# Recognition of a cyclin surface by a helical minibinder

The surface covered by the binder is built mainly from helices of a Spirotrichea cyclin. Leucines and aromatic side chains line much of it, with charged residues and loops around the edges. The binder has 63 residues in three helices, and its second helix lies across the middle of the site.

Target sequence: MRFQLRIYDANYDFREDTTNGGKGETPFVQNPTLEELYYYCKYVIISGRMEKEIPILCLVYIERFLTKTGVLMNHANWKRLTLISLILASKIWDDDSLENVHFPQVLPDITLKEIASLEKVFLQLIDFDLVIRGAEYAKYYFVLKTFAQSFNSSLPMGPLPVEKMSELQNNTLKAETELRERYNVKVSLKKTM

Starting design: SDSEEAMAEFEAAAKKRLAEIEKAAGGGLSDSEREVLDLLLIFAYMFFAMSEDDYEDFLRRFR

The two are predicted to dock like this:
Amino acid sequence: MRFQLRIYDANYDFREDTTNGGKGETPFVQNPTLEELYYYCKYVIISGRMEKEIPILCLVYIERFLTKTGVLMNHANWKRLTLISLILASKIWDDDSLENVHFPQVLPDITLKEIASLEKVFLQLIDFDLVIRGAEYAKYYFVLKTFAQSFNSSLPMGPLPVEKMSELQNNTLKAETELRERYNVKVSLKKTM
Amino acid sequence: SDSEEAMAEFEAAAKKRLAEIEKAAGGGLSDSEREVLDLLLIFAYMFFAMSEDDYEDFLRRFR
């Protein structure tokens, strides 16, 4: 499968590392190694005390973002894209999710202001569409299961967590409402100009 | 450690799977397609294979 992606220039936060000052950063495409990507994502998940299911929710949000924006995932944006997708997934899934202020304490290369900016931009670009349907969760569950079987036939094969899906729907409504108020309240109060 | 051996085995299996996917796609994947596929591979491992002991061991490395 090939992604139908186009260059996206309206999301400067996700491309800034490649185009800040410009010329020297293009096309030294130094994608993260598999190991580098693994340890970064694992570190964020563990440091954020995120539940086991978060990777599936993260994939749903990443797909939604890439599809809506046409942004290409690359060496310049993979950290920011995975980080904010994991944080938002945790806010939807985890009852006791960490607040944004905690992530700079464990991730020394990002500030609270940068996390808030990423969060706002990401949410605006997916139109605050945080709903994860059971079919979307199941799709990625079985995609991951298929990849796991390809790697090692001894990997455990778990059932779909139906109870967690019901909780997800409720938590998503609450989280979406809060995030819309946090980032949309100023726009709503202004009316037309 | 046991985490390092498991990661090495995962990495070898993942590289083999990536090569199979590239062949089936009729040539090389774009860099963007490769990044997304790498993410799928690591999350498959984390979701189905990561143990609580790996969790604690990982935290020790990054403290």

All structures and binding changes described here come from computation, and none is an experimental observation. Each step mutates the best design so far and is compared with it.

## 1. Ala25Trp and Phe43Tyr

Here Ala25Trp and Phe43Tyr are examined. Predicted binding is greatly diminished, and the variant cannot be placed reliably on the target. Binder Ala25 has no steady contact, whereas Phe43 sits among target Cys41, Pro55, Cys58, Leu59 and Leu144. A hydroxyl may be costly to bury in this nonpolar pocket, although the tryptophan could also be responsible. The starting design is retained.

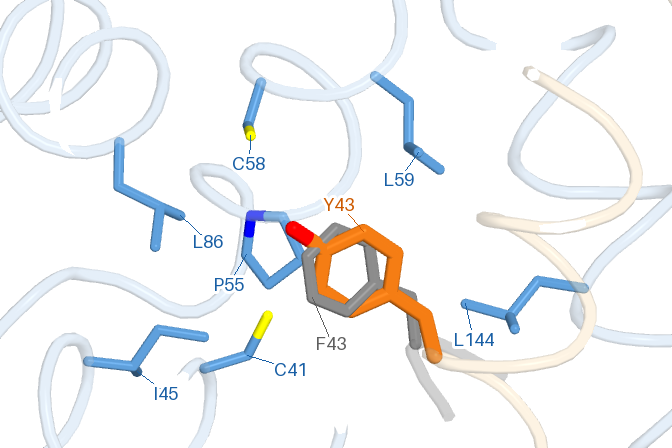
Phe43Tyr near target Cys41, Pro55, Cys58, Leu59 and Leu144, with the old side chain gray, the new one orange and target residues blue. Only one of the repeated predictions is pictured each time, with dashes for its possible hydrogen bonds; the text follows the consensus of the predictions, so the two can differ.

## 2. Ala44Tyr and Phe62Ile

For binding to the target, Ala44Tyr with Phe62Ile is predicted to be strongly detrimental. Binder Ala44 lies against target Leu144, Phe147 and Ala148, and Phe62 meets target Tyr43. No dependable arrangement of the complex emerges, but crowding is a plausible cause, since a whole ring must fit where a methyl group sat. Both mutations are dropped.

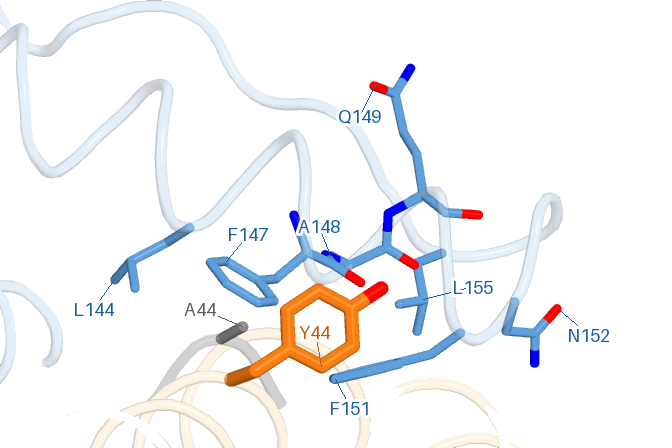
Ala44Tyr, laid onto the earlier design's pose, beside target Leu144, Phe147 and Ala148.

## 3. Asp38Ala and Ile42Thr

The Asp38Ala/Ile42Thr variant is compared with the best design so far. Its modelled binding is far better. Binder Asp38 rests against target Leu34, while Ala38 only grazes target Leu34 and Leu37. Ile42 touches target Leu34, Leu37, Tyr38 and Cys41, and Thr42 keeps just Cys41.

The first helix makes new contacts: binder Phe10 reaches target Tyr38, and Glu11 and Ala14 reach target Leu34. Smaller side chains may let that helix settle, and removing a carboxylate from beside a leucine probably helps. Both mutations are carried forward.

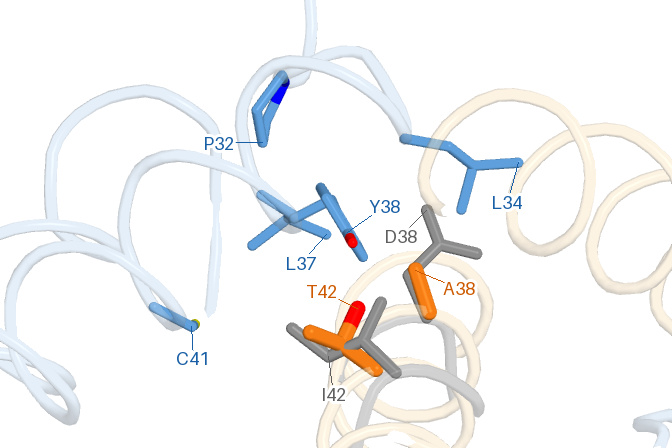
Ile42Thr and Asp38Ala beside target Leu34, Leu37, Tyr38 and Cys41.

## 4. Phe43Asp and Phe58Gln

Variant Phe43Asp/Phe58Gln is predicted to be sharply affinity-lowering, and its position on the target is uncertain. Aspartate would bring a charge into the nonpolar pocket around target Pro55 and Leu59, where shedding its water is likely to be expensive. Glutamine also removes the ring that covers target Tyr39, Lys42, Tyr43 and Ile46. Neither mutation is kept.

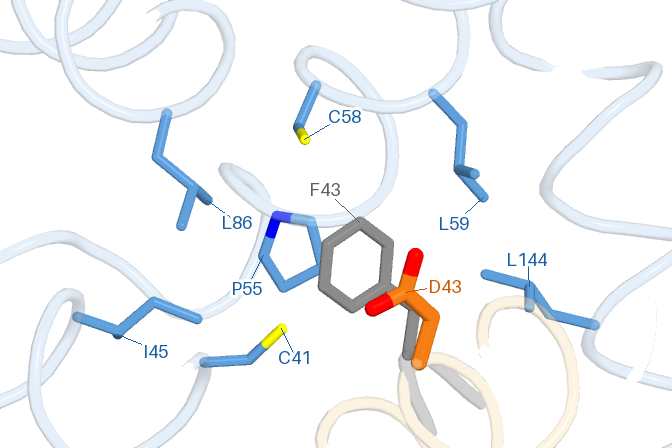
Phe43Asp among target Cys41, Pro55, Cys58, Leu59 and Leu144.

## 5. Phe10Val and Glu35Tyr

Here Phe10Val and Glu35Tyr are examined. Computed binding is much diminished. Binder Glu35 touches target Asn31, Pro32 and Met73. Tyr35 extends this to target Asn74, His75 and Trp78, with hydrogen bonds to Asn31 and the backbones of Gln30 and His75.

Binder Val10, however, keeps only target Phe151, giving up the phenylalanine's contacts with Leu34 and Tyr38. That loss may outweigh whatever the tyrosine offers. The pair is rejected.

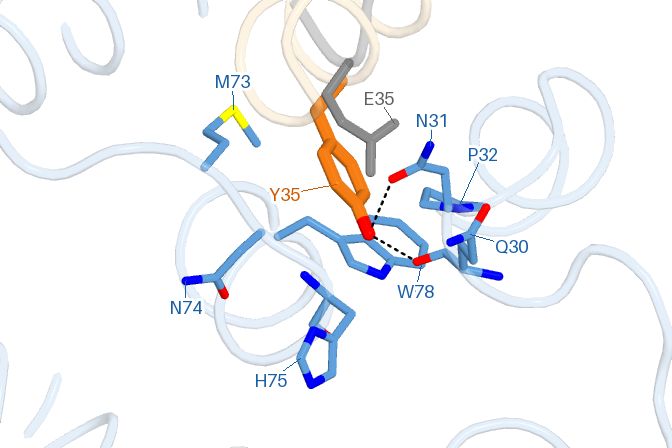
Glu35Tyr beside target Gln30, Asn31, Pro32, Met73, His75 and Trp78.

## 6. Glu35Ile and Phe43Leu

For binding to the target, Glu35Ile with Phe43Leu is predicted to be beneficial. Binder Ile35 preserves the contacts with target Asn31, Pro32 and Met73 and adds Asn74, while binder Asp31 gains a hydrogen bond to target Asn31. Leu43 holds target Pro55, Cys58 and Leu59 but releases Cys41 and Leu144.

Isoleucine plausibly suits the proline and methionine better than a charged group does, and the pocket at position 43 apparently needs no aromatic ring. Both mutations enter the best design so far.

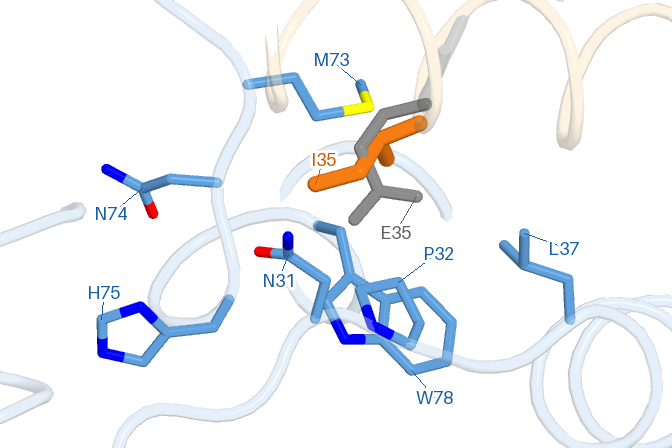
Glu35Ile beside target Asn31, Pro32, Met73 and Asn74.

## 7. Leu40Arg and Phe58His

The Leu40Arg/Phe58His variant is set against the best design so far. Its predicted binding is about equivalent. Binder Leu40 touches target Leu59 and Phe147. Arg40 keeps Leu59, exchanges Phe147 for Leu144 and forms a salt bridge with target Glu63. His58 retains only target Ile46, losing Tyr39, Lys42 and Tyr43. A gain at one position may offset a loss at the other, or both may matter little. The pair is not adopted.

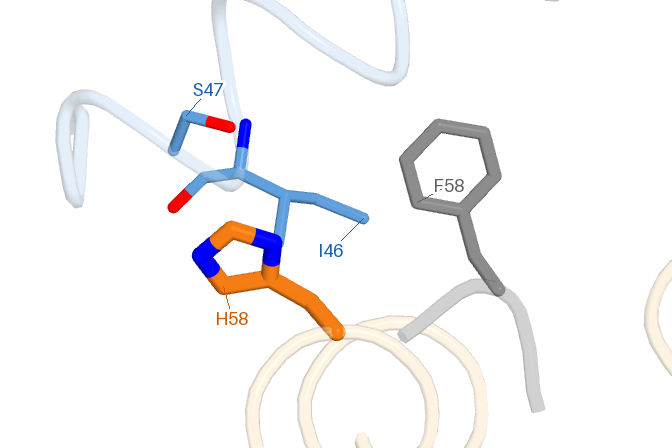
Phe58His near target Ile46 and Ser47, with the old binder laid onto the new pose.

## 8. Leu40Phe and Leu41Lys

Variant Leu40Phe/Leu41Lys is computed to be strongly affinity-lowering. Binder Phe40 adds target Glu63, Tyr140 and Val143 to the leucine's contacts, and Lys41 stays against target Phe147 and Phe151. Yet the binder shifts, and its Met7 leaves target Glu35 and Tyr38. Extra bulk at position 40, or a charge on the aromatic patch, may displace it. Both leucines remain.

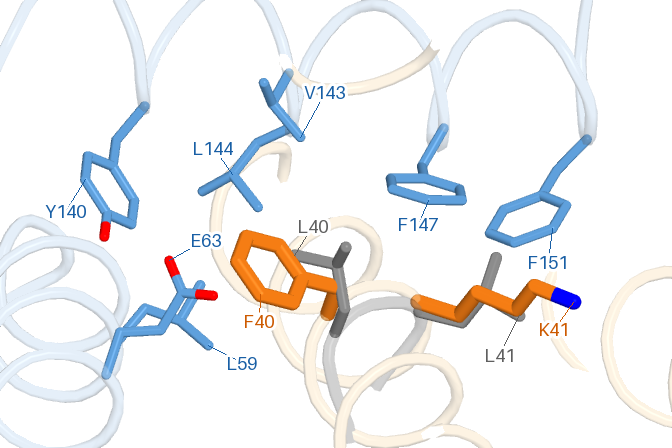
Leu40Phe and Leu41Lys near target Leu59, Glu63, Tyr140, Phe147 and Phe151.

## 9. Arg17Ser and Leu43Val

Here Arg17Ser and Leu43Val are examined. Modelled binding is diminished. Binder Ser17 still hydrogen-bonds to target Ser150 but loses the arginine's bond to the backbone of Thr146. Val43 keeps target Pro55 and Leu59 and trades Cys58 for Leu144. Valine may fill the pocket less well, and its branching near the backbone is less suited to a helix. Neither mutation is retained.

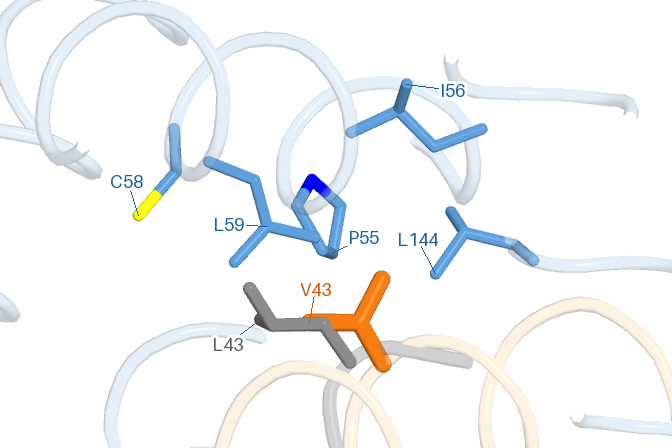
Leu43Val among target Pro55, Cys58, Leu59 and Leu144.

## 10. Met7Phe and Phe62Tyr

For binding to the target, Met7Phe with Phe62Tyr is expected to be beneficial. Binder Phe7 meets the same target residues as methionine: Glu35, Tyr38 and Tyr39. Phe62 no longer has a steady partner by this stage, and Tyr62 restores contact with target Tyr43. Rings lying against these tyrosines may account for the gain, even though a hydrogen bond from binder Ser3 to target Lys42 disappears. Both mutations are carried forward.

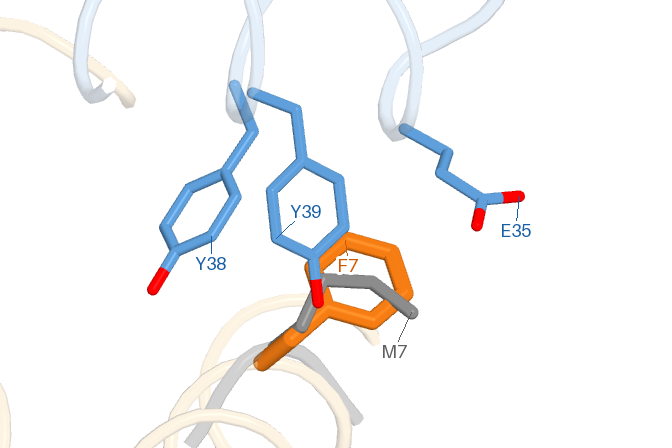
Met7Phe beside target Glu35, Tyr38 and Tyr39.

## 11. Phe47Gln and Phe48Leu

The Phe47Gln/Phe48Leu variant is weighed against the best design so far. Its predicted binding is worse. Binder Phe47 spans target Lys52, Glu53, Pro55, Ile56, Tyr141 and Leu144. Gln47 loses Tyr141 and Leu144 but hydrogen-bonds to target Tyr137 and the Ile56 backbone. Leu48 preserves the old contacts with target Tyr141, Leu144, Lys145, Ala148 and Leu155. The new polar bonds seem not to repay the lost aromatic surface, and the pair is discarded.

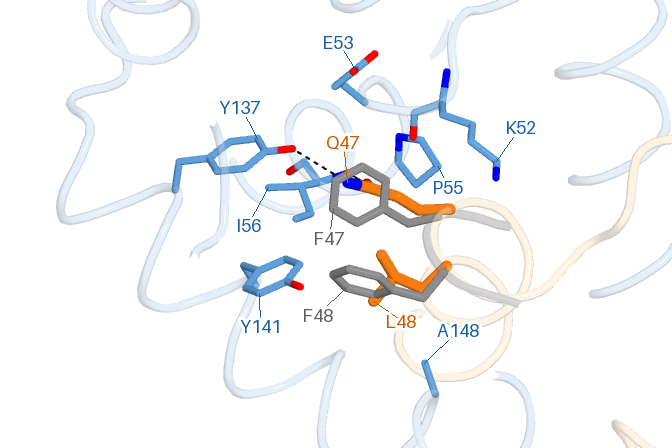
Phe47Gln and Phe48Leu near target Lys52, Ile56, Tyr137, Tyr141 and Ala148.

## 12. Ala44Met and Met46Trp

Variant Ala44Met/Met46Trp is predicted to be affinity-lowering. Binder Met44 gains target Val143 and loses Ala148. Trp46 keeps the methionine's contacts with target Tyr38, Lys42 and Ile45 and adds a hydrogen bond to the Tyr38 backbone. Elsewhere, binder Arg17 loses its bonds to target Thr146 and Ser150, and binder Leu37 leaves target Phe147. The larger side chains may prop the helices apart. Neither is kept.

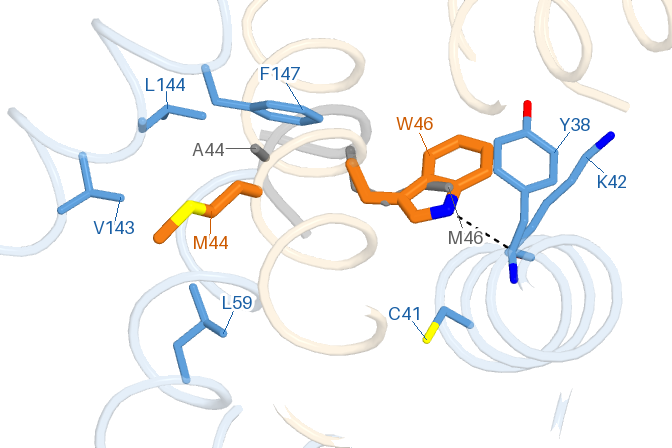
Met46Trp and Ala44Met near target Tyr38, Lys42, Val143, Leu144 and Phe147.

## 13. Tyr45His and Phe47Tyr

Here Tyr45His and Phe47Tyr are examined. Computed binding is diminished. Binder His45 touches target Tyr38 and Phe151, as the tyrosine does, but with a smaller, more polar ring. Tyr47 gains a hydrogen bond to target Tyr137 and loses Leu144. As with glutamine, a polar group at position 47 may cost more to bury than its bond returns. The design stays as it is.

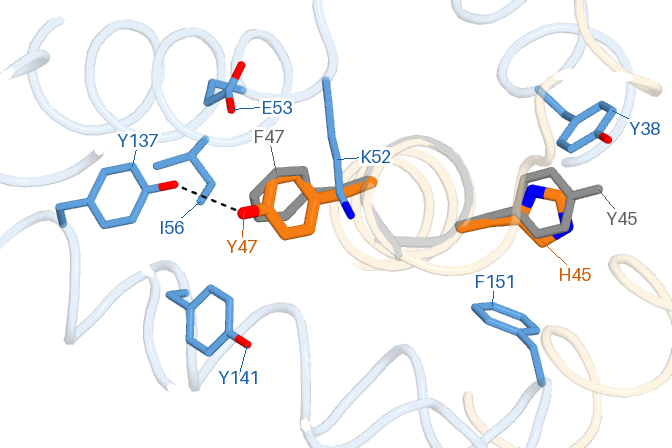
Phe47Tyr and Tyr45His near target Tyr38, Ile56, Tyr137, Tyr141 and Phe151.

## 14. Ala38Glu and Phe48Ile

For binding to the target, Ala38Glu with Phe48Ile is modelled as detrimental. Binder Glu38 presses on target Leu34 and Leu37, returning a carboxylate to the place cleared in step 3. Ile48 abandons target Tyr141, Leu144, Lys145 and Leu155, keeps Ala148 and picks up Phe147 and Phe151. The whole binder shifts, perhaps because of the charge, the changed shape or both. The mutations are dropped.

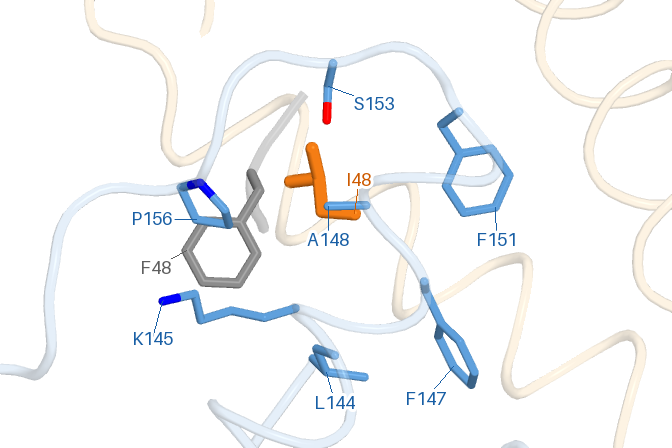
Phe48Ile near target Leu144, Lys145, Phe147, Ala148 and Phe151.

## 15. Val36Ala and Leu40Ser

The Val36Ala/Leu40Ser variant is compared with the best design so far. Its expected binding is worse. Binder Ala36 only brushes target Met73, which valine contacts steadily. Ser40 keeps target Phe147 but loses Leu59. Both mutations remove nonpolar surface, and serine lacks the long carbon chain that may let arginine stand in for leucine in step 7. The pair is rejected.

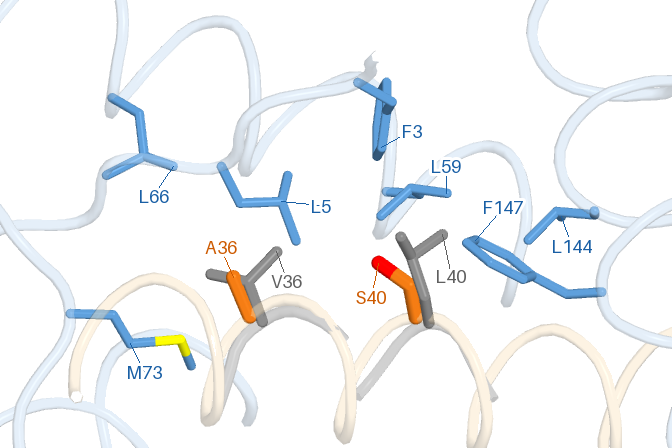
Leu40Ser and Val36Ala near target Leu59, Met73 and Phe147.

## 16. Phe58Trp and Leu59Gln

Variant Phe58Trp/Leu59Gln is predicted to be affinity-lowering. Binder Trp58 covers target Tyr39, Lys42, Tyr43 and Ile46 as phenylalanine does, and Gln59 still touches target Ile46. Binder Glu52 even gains a salt bridge with target Lys52. The contacts do not explain the decline, although an amide may be a poorer partner for isoleucine. Neither mutation is adopted.

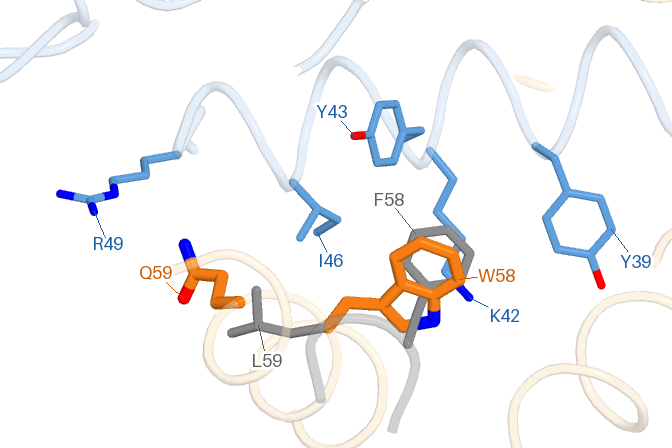
Phe58Trp and Leu59Gln beside target Tyr39, Lys42, Tyr43 and Ile46.

## 17. Lys15Arg and Tyr45Phe

Here Lys15Arg and Tyr45Phe are examined. Predicted binding is diminished. Binder Arg15 makes firmer contact with target Leu34 than the lysine does, and Phe45 keeps target Tyr38 and Phe151. Nothing in these contacts clearly accounts for the result, and the design is left unchanged.

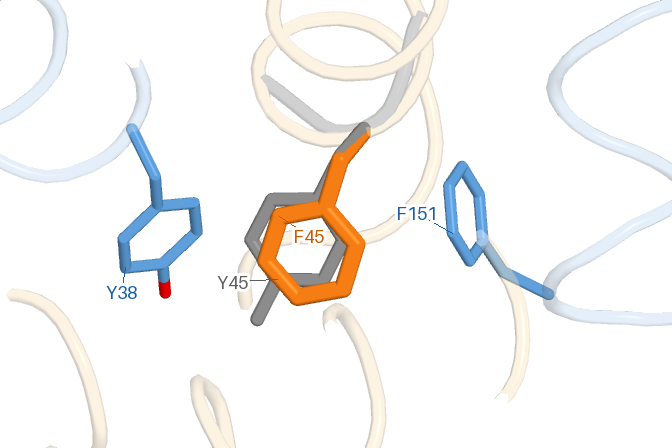
Tyr45Phe beside target Tyr38 and Phe151.

## 18. Ala44Ile and Phe47Trp

For binding to the target, Ala44Ile with Phe47Trp is computed to be detrimental. Binder Ile44 adds target Phe151 to the alanine's contacts, while Trp47 loses target Lys52 and Glu53. As in step 12, binder Arg17 loses its hydrogen bonds and binder Leu37 leaves target Phe147. This is consistent with crowding, though these losses also occur without added bulk at position 44. Both mutations are discarded.

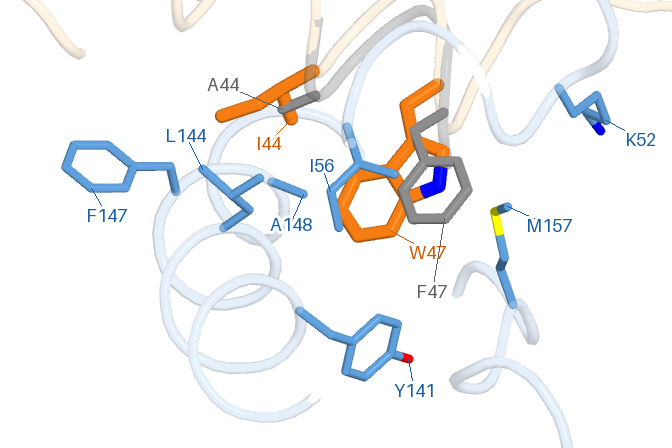
Phe47Trp and Ala44Ile near target Ile56, Tyr141, Leu144, Phe147 and Ala148.

## The resulting design

The best design overall is that of step 10, carrying Met7Phe, Glu35Ile, Asp38Ala, Ile42Thr, Phe43Leu and Phe62Tyr. Its modelled interface is confident, and its predicted binding is far better than that of the starting design.

Final sequence: SDSEEAFAEFEAAAKKRLAEIEKAAGGGLSDSERIVLALLLTLAYMFFAMSEDDYEDFLRRYR

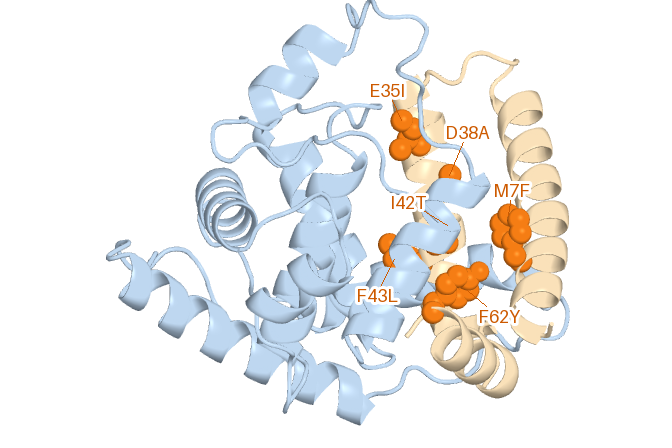
The final complex, with the target pale blue, the binder pale orange and side chains that differ from the start as orange spheres.

## What this target wants from a binder

Because mutations come in pairs, preferences at single positions are inferences. The predictions favor a largely nonpolar second helix with carefully matched side-chain sizes. Binder position 43 suits leucine in the pocket of target Pro55, Cys58 and Leu59. Position 44 suits alanine against target Leu144, Phe147 and Ala148, and positions 47 and 48 suit phenylalanines beside target Tyr141 and Leu144. Small, uncharged residues are favored at 38 and 42, isoleucine at 35 and valine at 36 by target Met73, and tyrosine at 45. Position 40 appears to accept leucine, or an arginine that reaches target Glu63.

On the flanking helices, the predictions favor aromatic rings at binder positions 7, 10, 58 and 62, along target Tyr38, Tyr39 and Tyr43, and Arg17 bonded to target Thr146 and Ser150.

They disfavor polar groups at binder positions 43 and 47, acids at 38 and added bulk at 44. Extra contacts or hydrogen bonds alone are a poor guide, since several variants gain them and are still predicted to bind less well.